The starting design is a 115-residue nanobody that sits against the loops of its target, a BspA family leucine-rich repeat surface protein from Vibrio. All structures and binding outcomes here are computed predictions, not measurements.

Target sequence: ISAWNMSNAQTVMNMFAGARKFNQNISAWNMSNVNHFGNMFQETLAFNQDISGWDMSSGQNFSGMFQNAYAFNQDISAWNVSSGIYFNNMFKAANAFNQDISSWDVAAAASWYDFNFASSLASENIPAKFR

Starting nanobody: QVQLQESGGGLVQPGGSLRLSCAASGSISSYRDFGWYRQPPGKQREWVATILSDGDTAYADSVKGRFAISRDNAKNTVYLQMNDLKPEDTAVYYCNALGGSEGSWGQGTQVTVSS

The two are predicted to dock like this:
Amino acid sequence: ISAWNMSNAQTVMNMFAGARKFNQNISAWNMSNVNHFGNMFQETLAFNQDISGWDMSSGQNFSGMFQNAYAFNQDISAWNVSSGIYFNNMFKAANAFNQDISSWDVAAAASWYDFNFASSLASENIPAKFR
Amino acid sequence: QVQLQESGGGLVQPGGSLRLSCAASGSISSYRDFGWYRQPPGKQREWVATILSDGDTAYADSVKGRFAISRDNAKNTVYLQMNDLKPEDTAVYYCNALGGSEGSWGQGTQVTVSS
């Protein structure tokens, strides 16, 4: 599915939710028009592809995007999440994830409960607003 | 809530094998997830493997193909079979039902891989 044209997509909510074995290379997907990433990789036990190059600047809803995404640990610190409003559960139970995302611009965020609950993501590595 | 106790660690040469056990004080059949974590010398605790109640497993890339997690609900025990051990596997190993900073941690069992 690496060659899928995503340039017109506005939502990927639940796209791979529960896809426990999914780990295909989707790094080349054009995500620049996507607003809703809710639960996109929820319960993806194997996914760990490098999506650091995705343009996240239109993203508004990141709720649960990596909830229970056990293997994911790519450096996404450079993502532009400044349009983000909902961050609830984004890394909840993300067993492997511990990248320094403390520099993310989250000024627009309205909610972030359980952002890193039960994950390996340390408090010093999350945006100060969420601590 | 259950209490967890790790055992089975020791000193082993590179290429060797060890089997770790995580014994629970009560029934584990209702818990969805059990995981193994490890803390290498001077480093933060890191995730190693998880087993779900339906038997599905997940592994960190560094141990995939060498380690196997299993659970025996009748014995209330979770196991980690570690094969082809390498010096970088040296750590205190912990099991946990909730994961991350929120879980109830046991005392851990030391694994040392050295020639």
């Amino acid at each position: 599915i690496s060659a899928w044209n995503m340039s017109n997509a506005q939502t990927v909510m639940n796209m791979f939710a529960g896809a426990r074995k999914f780990n295909q290379n989707i790094s080349a997907w054009n995500m620049s028009n996507v607003n809703h990433f809710g639960n996109m990789f929820q319960e993806t036990l194997a996914f760990n592809q490098d999506i650091s190059g995705w343009d996240m600047s239109s993203g508004q809803n990141f709720s649960g995007m990596f909830q229970n995404a056990y293997a994911f640990n790519q450096d996404i610190s450079a993502w532009n999440v400044s349009s983000g409003i909902y961050f609830n559960n984004m890394f909840k139970a993300a067993n492997a994830f511990n990248q320094d995302i403390s520099s993310w611009d989250v000024a627009a965020a309205a909610s972030w409960y359980d952002f890193n609950f039960a994950s390996s993501l340390a408090s010093e590595n999350i945006p100060a607003k969420f601590r | 809530q259950v209490q967890l106790q790790e055992s089975g660690g020791g000193l082993v040469q590179p290429g060797g094998s060890l089997r770790l056990s995580c014994a629970a004080s009560g029934s584990i059949s209702s818990y969805r997830d059990f995981g193994w974590y490890r803390q290498p010398p001077g480093k933060q605790r890191e995730w190693v493997a998880t087993i779900l109640s339906d038997g599905d497993t997940a592994y960190a890339d560094s141990v995939k193909g060498r380690f196997a997690i299993s659970r025996d609900n009748a014995k209330n025990t979770v196991y980690l079979q570690m094969n082809d051990l390498k010096p970088e596997d040296t750590a205190v190993y912990y099991c946990n039902a909730l994961g991350g900073s929120e879980g109830s941690w046991g005392q851990g069992t030391q694994v040392t891989v050295s020639s």

Residues are numbered sequentially along each chain, not by an antibody scheme. The target's Tyr70 is surrounded by binder residues: Asp33 in CDR1 (the first binding loop), framework Trp47, and Thr50, Leu52 and Ala58 in CDR2. The binder's Asp54 and Asp56 form salt bridges with target Arg20, as does its Arg32 with target Glu43. In CDR3, Glu102 rests against the target's Phe117 and Ala118.

## Leucine 98 to arginine

Is leucine 98 to arginine tolerated without loss of predicted affinity? Yes, and predicted affinity even improves.

In CDR3, Leu98 only grazes target Ala118. Arginine hydrogen bonds to that residue's backbone and to target Asn95, probably exploiting polar groups that leucine cannot. Binder Arg32 and Tyr37 also gain hydrogen bonds, to target Tyr70 and Asn95 respectively. This mutant becomes the current lead.

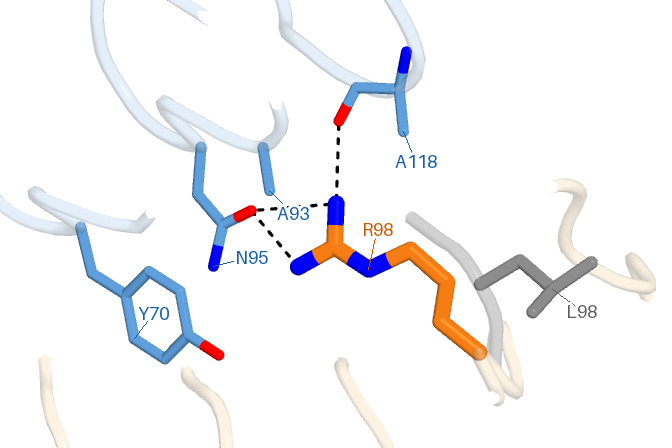
Leucine 98 (gray) to arginine (orange), with target Tyr70, Ala93, Asn95 and Ala118 in blue. The close-ups each come from a single predicted structure, whose polar contacts are dashed; some don't hold up in repeat predictions, and the text doesn't count them.

## Threonine 50 to methionine

Is threonine 50 to methionine a gain, a loss or neutral for modelled binding? It is a large predicted loss against the current lead.

Both side chains lie against target Tyr70, but methionine lacks threonine's hydroxyl and loses the hydrogen bond to target Asn95. Binder Arg32 also loses its bond to Tyr70. This CDR2 position seems to suit something small and polar.

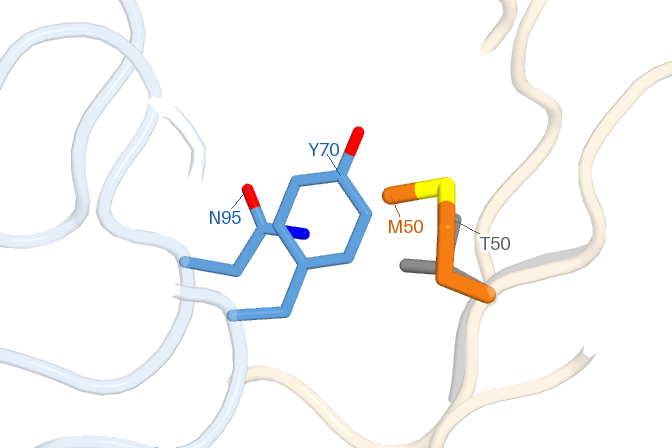
Threonine 50 to methionine, with target Tyr70 and Asn95.

## Aspartate 54 to isoleucine

Could aspartate 54 to isoleucine boost predicted binding? No, it is expected to weaken binding sharply.

The salt bridge from CDR2 to target Arg20 gives way to a glancing contact. A hydrocarbon side chain offers nothing to arginine's positive charge, which likely explains the drop.

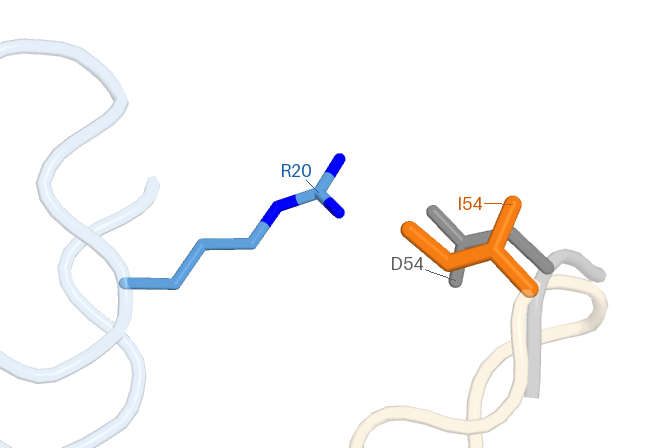
Aspartate 54 to isoleucine, with target Arg20.

## Serine 101 to arginine

What is the net effect of changing the current lead's serine 101 to arginine? The prediction is a net gain in binding.

Serine only brushes target Phe117. Arginine reaches out from CDR3 to lie against that ring and form a salt bridge with target Asp114, apparently outweighing the nearby positive charge of target Lys92. The mutation joins Arg98 in the current lead.

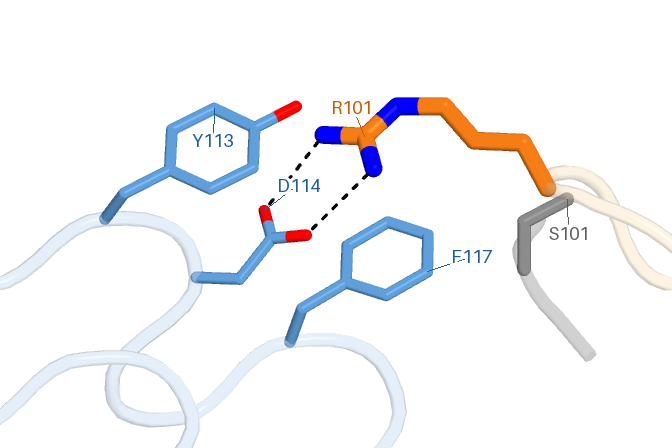
Serine 101 to arginine, with target Tyr113, Asp114 and Phe117.

## Aspartate 56 to tyrosine

Does aspartate 56 to tyrosine raise computed affinity? No, it lowers it.

Tyrosine spreads from CDR2 across the target's Arg20, Lys21 and Leu45 but gives up the salt bridge to Arg20, and binder Ala58 loses contact with target Tyr70. Broader contact seems a poor trade for the charge pair.

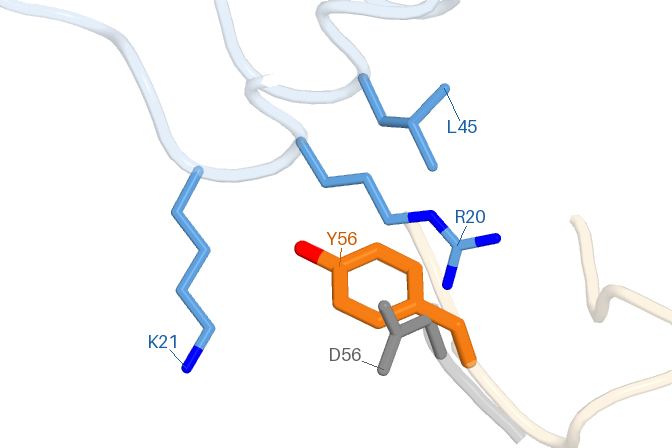
Aspartate 56 to tyrosine, with target Arg20, Lys21 and Leu45.

## Arginine 98 to aspartate

Can the current lead tolerate arginine 98 to aspartate? No, predicted affinity falls steeply.

The short, acidic side chain makes no lasting target contact, so the hydrogen bonds to target Asn95 and Ala118 disappear. The damage spreads: binder Tyr37 lets go of Asn95, and binder Arg101 loses its salt bridge to target Asp114.

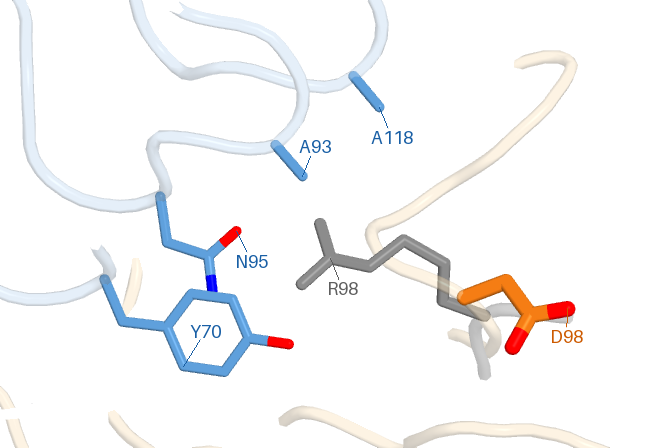
Arginine 98 to aspartate, with target Tyr70, Ala93, Asn95 and Ala118.

## Arginine 101 to threonine

Does arginine 101 to threonine count as a gain, a loss or neither? It is a loss in predicted binding.

Threonine merely skims target Ala118. Uncharged and probably too short, it replaces neither the salt bridge to target Asp114 nor the packing against target Phe117.

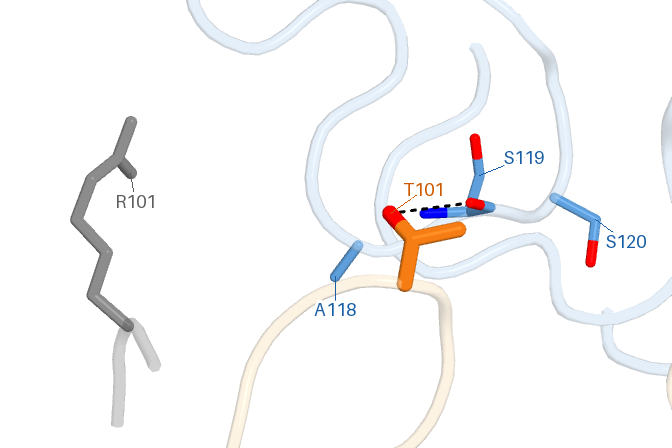
Arginine 101 to threonine, with the old binder overlaid on the new pose, beside target Ala118, Ser119 and Ser120.

## Aspartate 54 to serine

Could aspartate 54 to serine strengthen modelled binding? No, binding is predicted to be far weaker.

Serine still reaches target Arg20, with a hydrogen bond in place of the salt bridge. Taken with isoleucine, this suggests that polarity is not enough and the negative charge itself matters.

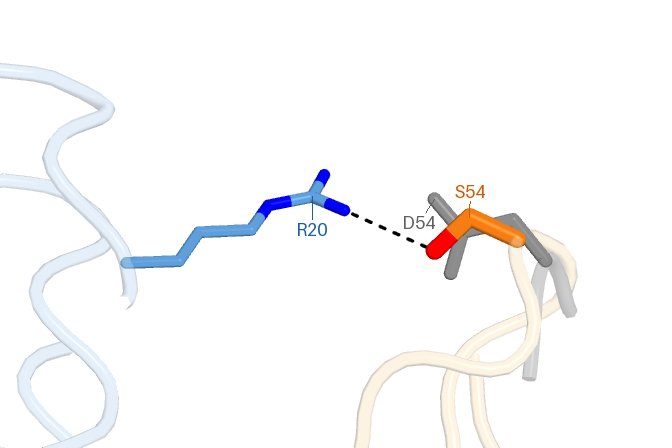
Aspartate 54 to serine, with target Arg20.

## Glycine 100 to glutamate

What happens overall when glycine 100 changes to glutamate? Computed binding improves.

Glycine has no side chain and no stable contact with the target. Glutamate adds a salt bridge from CDR3 to target Lys92, and may also offset the repulsion between that lysine and binder Arg101. The current lead now carries Arg98, Glu100 and Arg101.

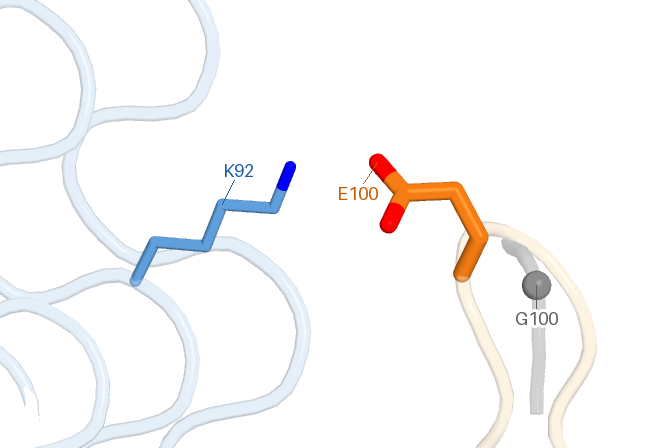
Glycine 100 to glutamate, with target Lys92.

## Glycine 103 to asparagine

Is glycine 103 to asparagine an affinity-raising mutation? No, predicted affinity is about the same.

Asparagine settles against target Ala118, where glycine has no persistent contact. That extra touch from CDR3 seems to add little, and the current lead keeps glycine.

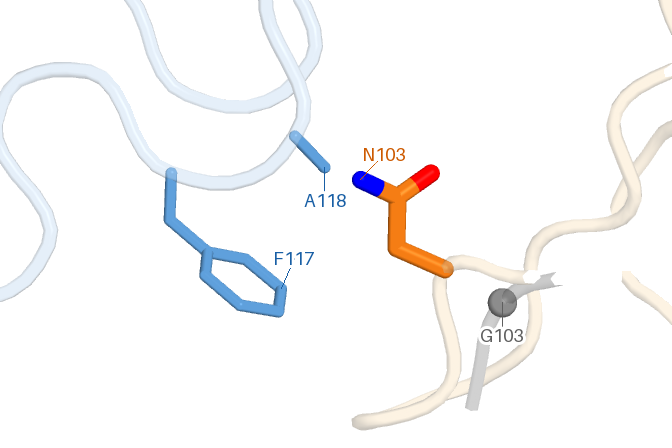
Glycine 103 to asparagine, with target Phe117 and Ala118.

## Arginine 98 to glycine

Is arginine 98 to glycine tolerated without cost? No, modelled affinity drops heavily.

Removing the side chain removes its hydrogen bonds to target Asn95 and Ala118, along with the packing it makes against target Ala93 in the current lead. As with aspartate, binder Tyr37 and Arg101 lose their bonds to target Asn95 and Asp114, suggesting that Arg98 helps position other binder residues.

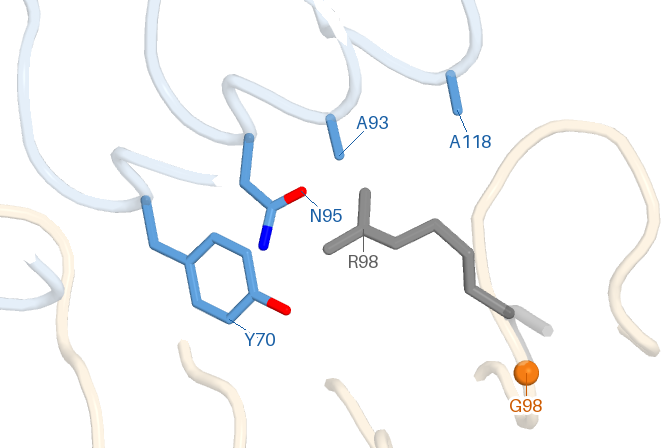
Arginine 98 to glycine, with target Tyr70, Ala93, Asn95 and Ala118.

## Arginine 101 to valine

Is arginine 101 to valine a gain, a loss or neutral? It is a large loss in computed binding.

Valine keeps only a faint contact with target Phe117 and cannot pair with target Asp114. A small hydrophobic group appears to be no substitute for arginine's reach and charge.

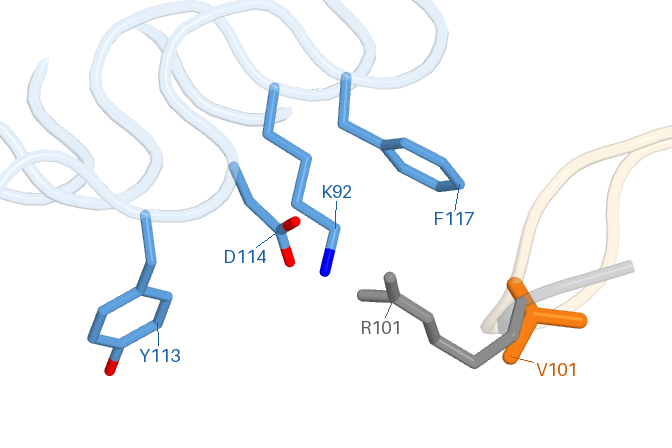
Arginine 101 to valine, with target Lys92, Tyr113, Asp114 and Phe117.

## Arginine 98 to tyrosine

Could arginine 98 to tyrosine tighten predicted binding? No, it is expected to loosen it greatly.

Tyrosine still rests on target Ala93 but loses the hydrogen bonds to target Asn95 and Ala118. Binder Arg101 leaves target Asp114 and Phe117, while binder Glu102 gains contact with Phe117 and Ala118. Bulk alone seems unable to do arginine's job.

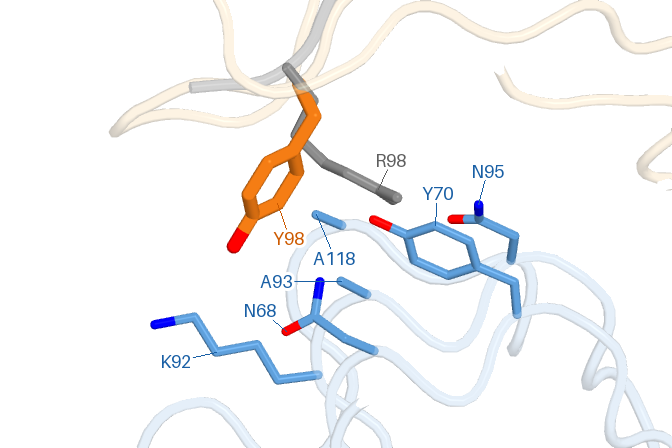
Arginine 98 to tyrosine, with target Asn68, Tyr70, Lys92, Ala93, Asn95 and Ala118.

## Leucine 52 to phenylalanine

What is the net effect of leucine 52 to phenylalanine? Modelled binding weakens.

In CDR2, leucine nestles against the target's Leu45 and Tyr70, whereas phenylalanine meets Leu45 and Arg20, and the nanobody shifts. Binder Trp47 loses contact with target Asn95 and Ala96, and binder Gln44 swaps target Asn98 for Asn73. The ring may be too large for the original fit.

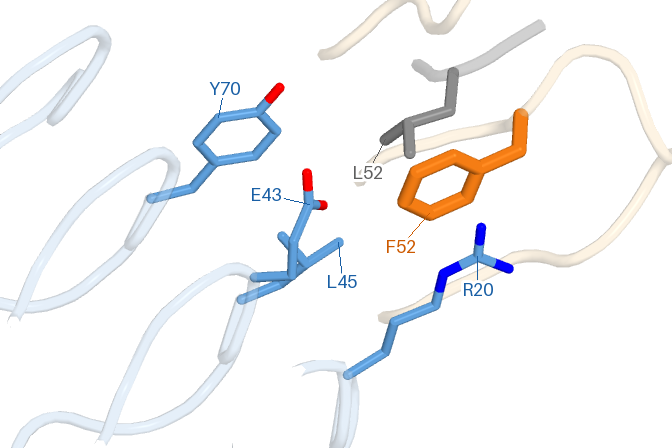
Leucine 52 to phenylalanine, with target Arg20, Glu43, Leu45 and Tyr70.

## Arginine 101 to lysine

Does arginine 101 to lysine increase predicted affinity? No, it reduces it.

Lysine keeps the positive charge yet holds on to neither Asp114 nor Phe117 of the target. Arginine's flat guanidinium group, well suited to both carboxylates and aromatic rings, probably matters beyond its charge.

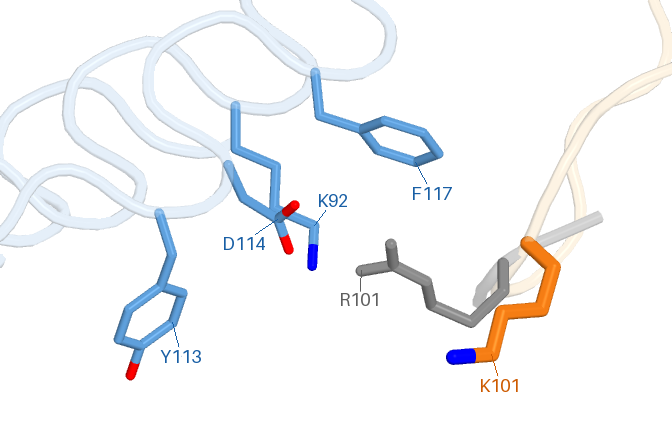
Arginine 101 to lysine, with target Lys92, Tyr113, Asp114 and Phe117.

## What the predictions favor

The best design combines leucine 98 to arginine, glycine 100 to glutamate and serine 101 to arginine. It is predicted to bind far better than the start, with a confidently modelled interface.

Final nanobody: QVQLQESGGGLVQPGGSLRLSCAASGSISSYRDFGWYRQPPGKQREWVATILSDGDTAYADSVKGRFAISRDNAKNTVYLQMNDLKPEDTAVYYCNARGEREGSWGQGTQVTVSS

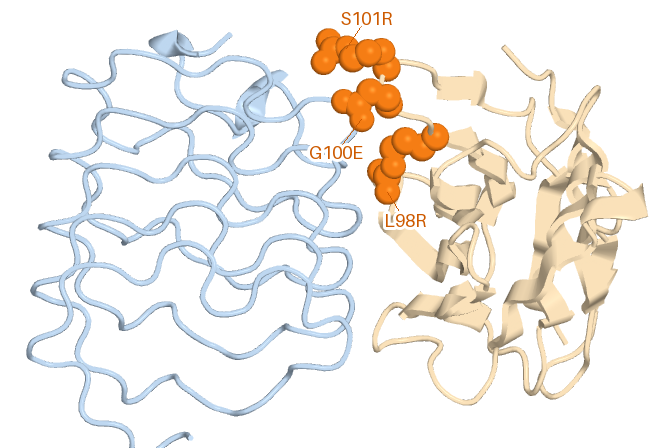
The final complex, with the target pale blue, the binder pale orange and the mutated side chains as orange spheres.

In CDR3, the predictions favor long, charged side chains with specific target partners: arginine at 98 for Asn95 and the Ala118 backbone, glutamate at 100 for Lys92, and arginine at 101 for Asp114 and Phe117. In CDR2, they favor aspartates at 54 and 56 facing target Arg20, a small hydrogen-bonding threonine at 50, and leucine at 52 against target Leu45 and Tyr70. The binder's Arg32, Asp33, Tyr37, Gln44, Trp47 and Ala58 complete the interface, though no mutant tests them.

The predictions argue against neutralizing the acids that face Arg20, putting bulkier side chains at 50 or 52, and replacing either CDR3 arginine, even with lysine at 101.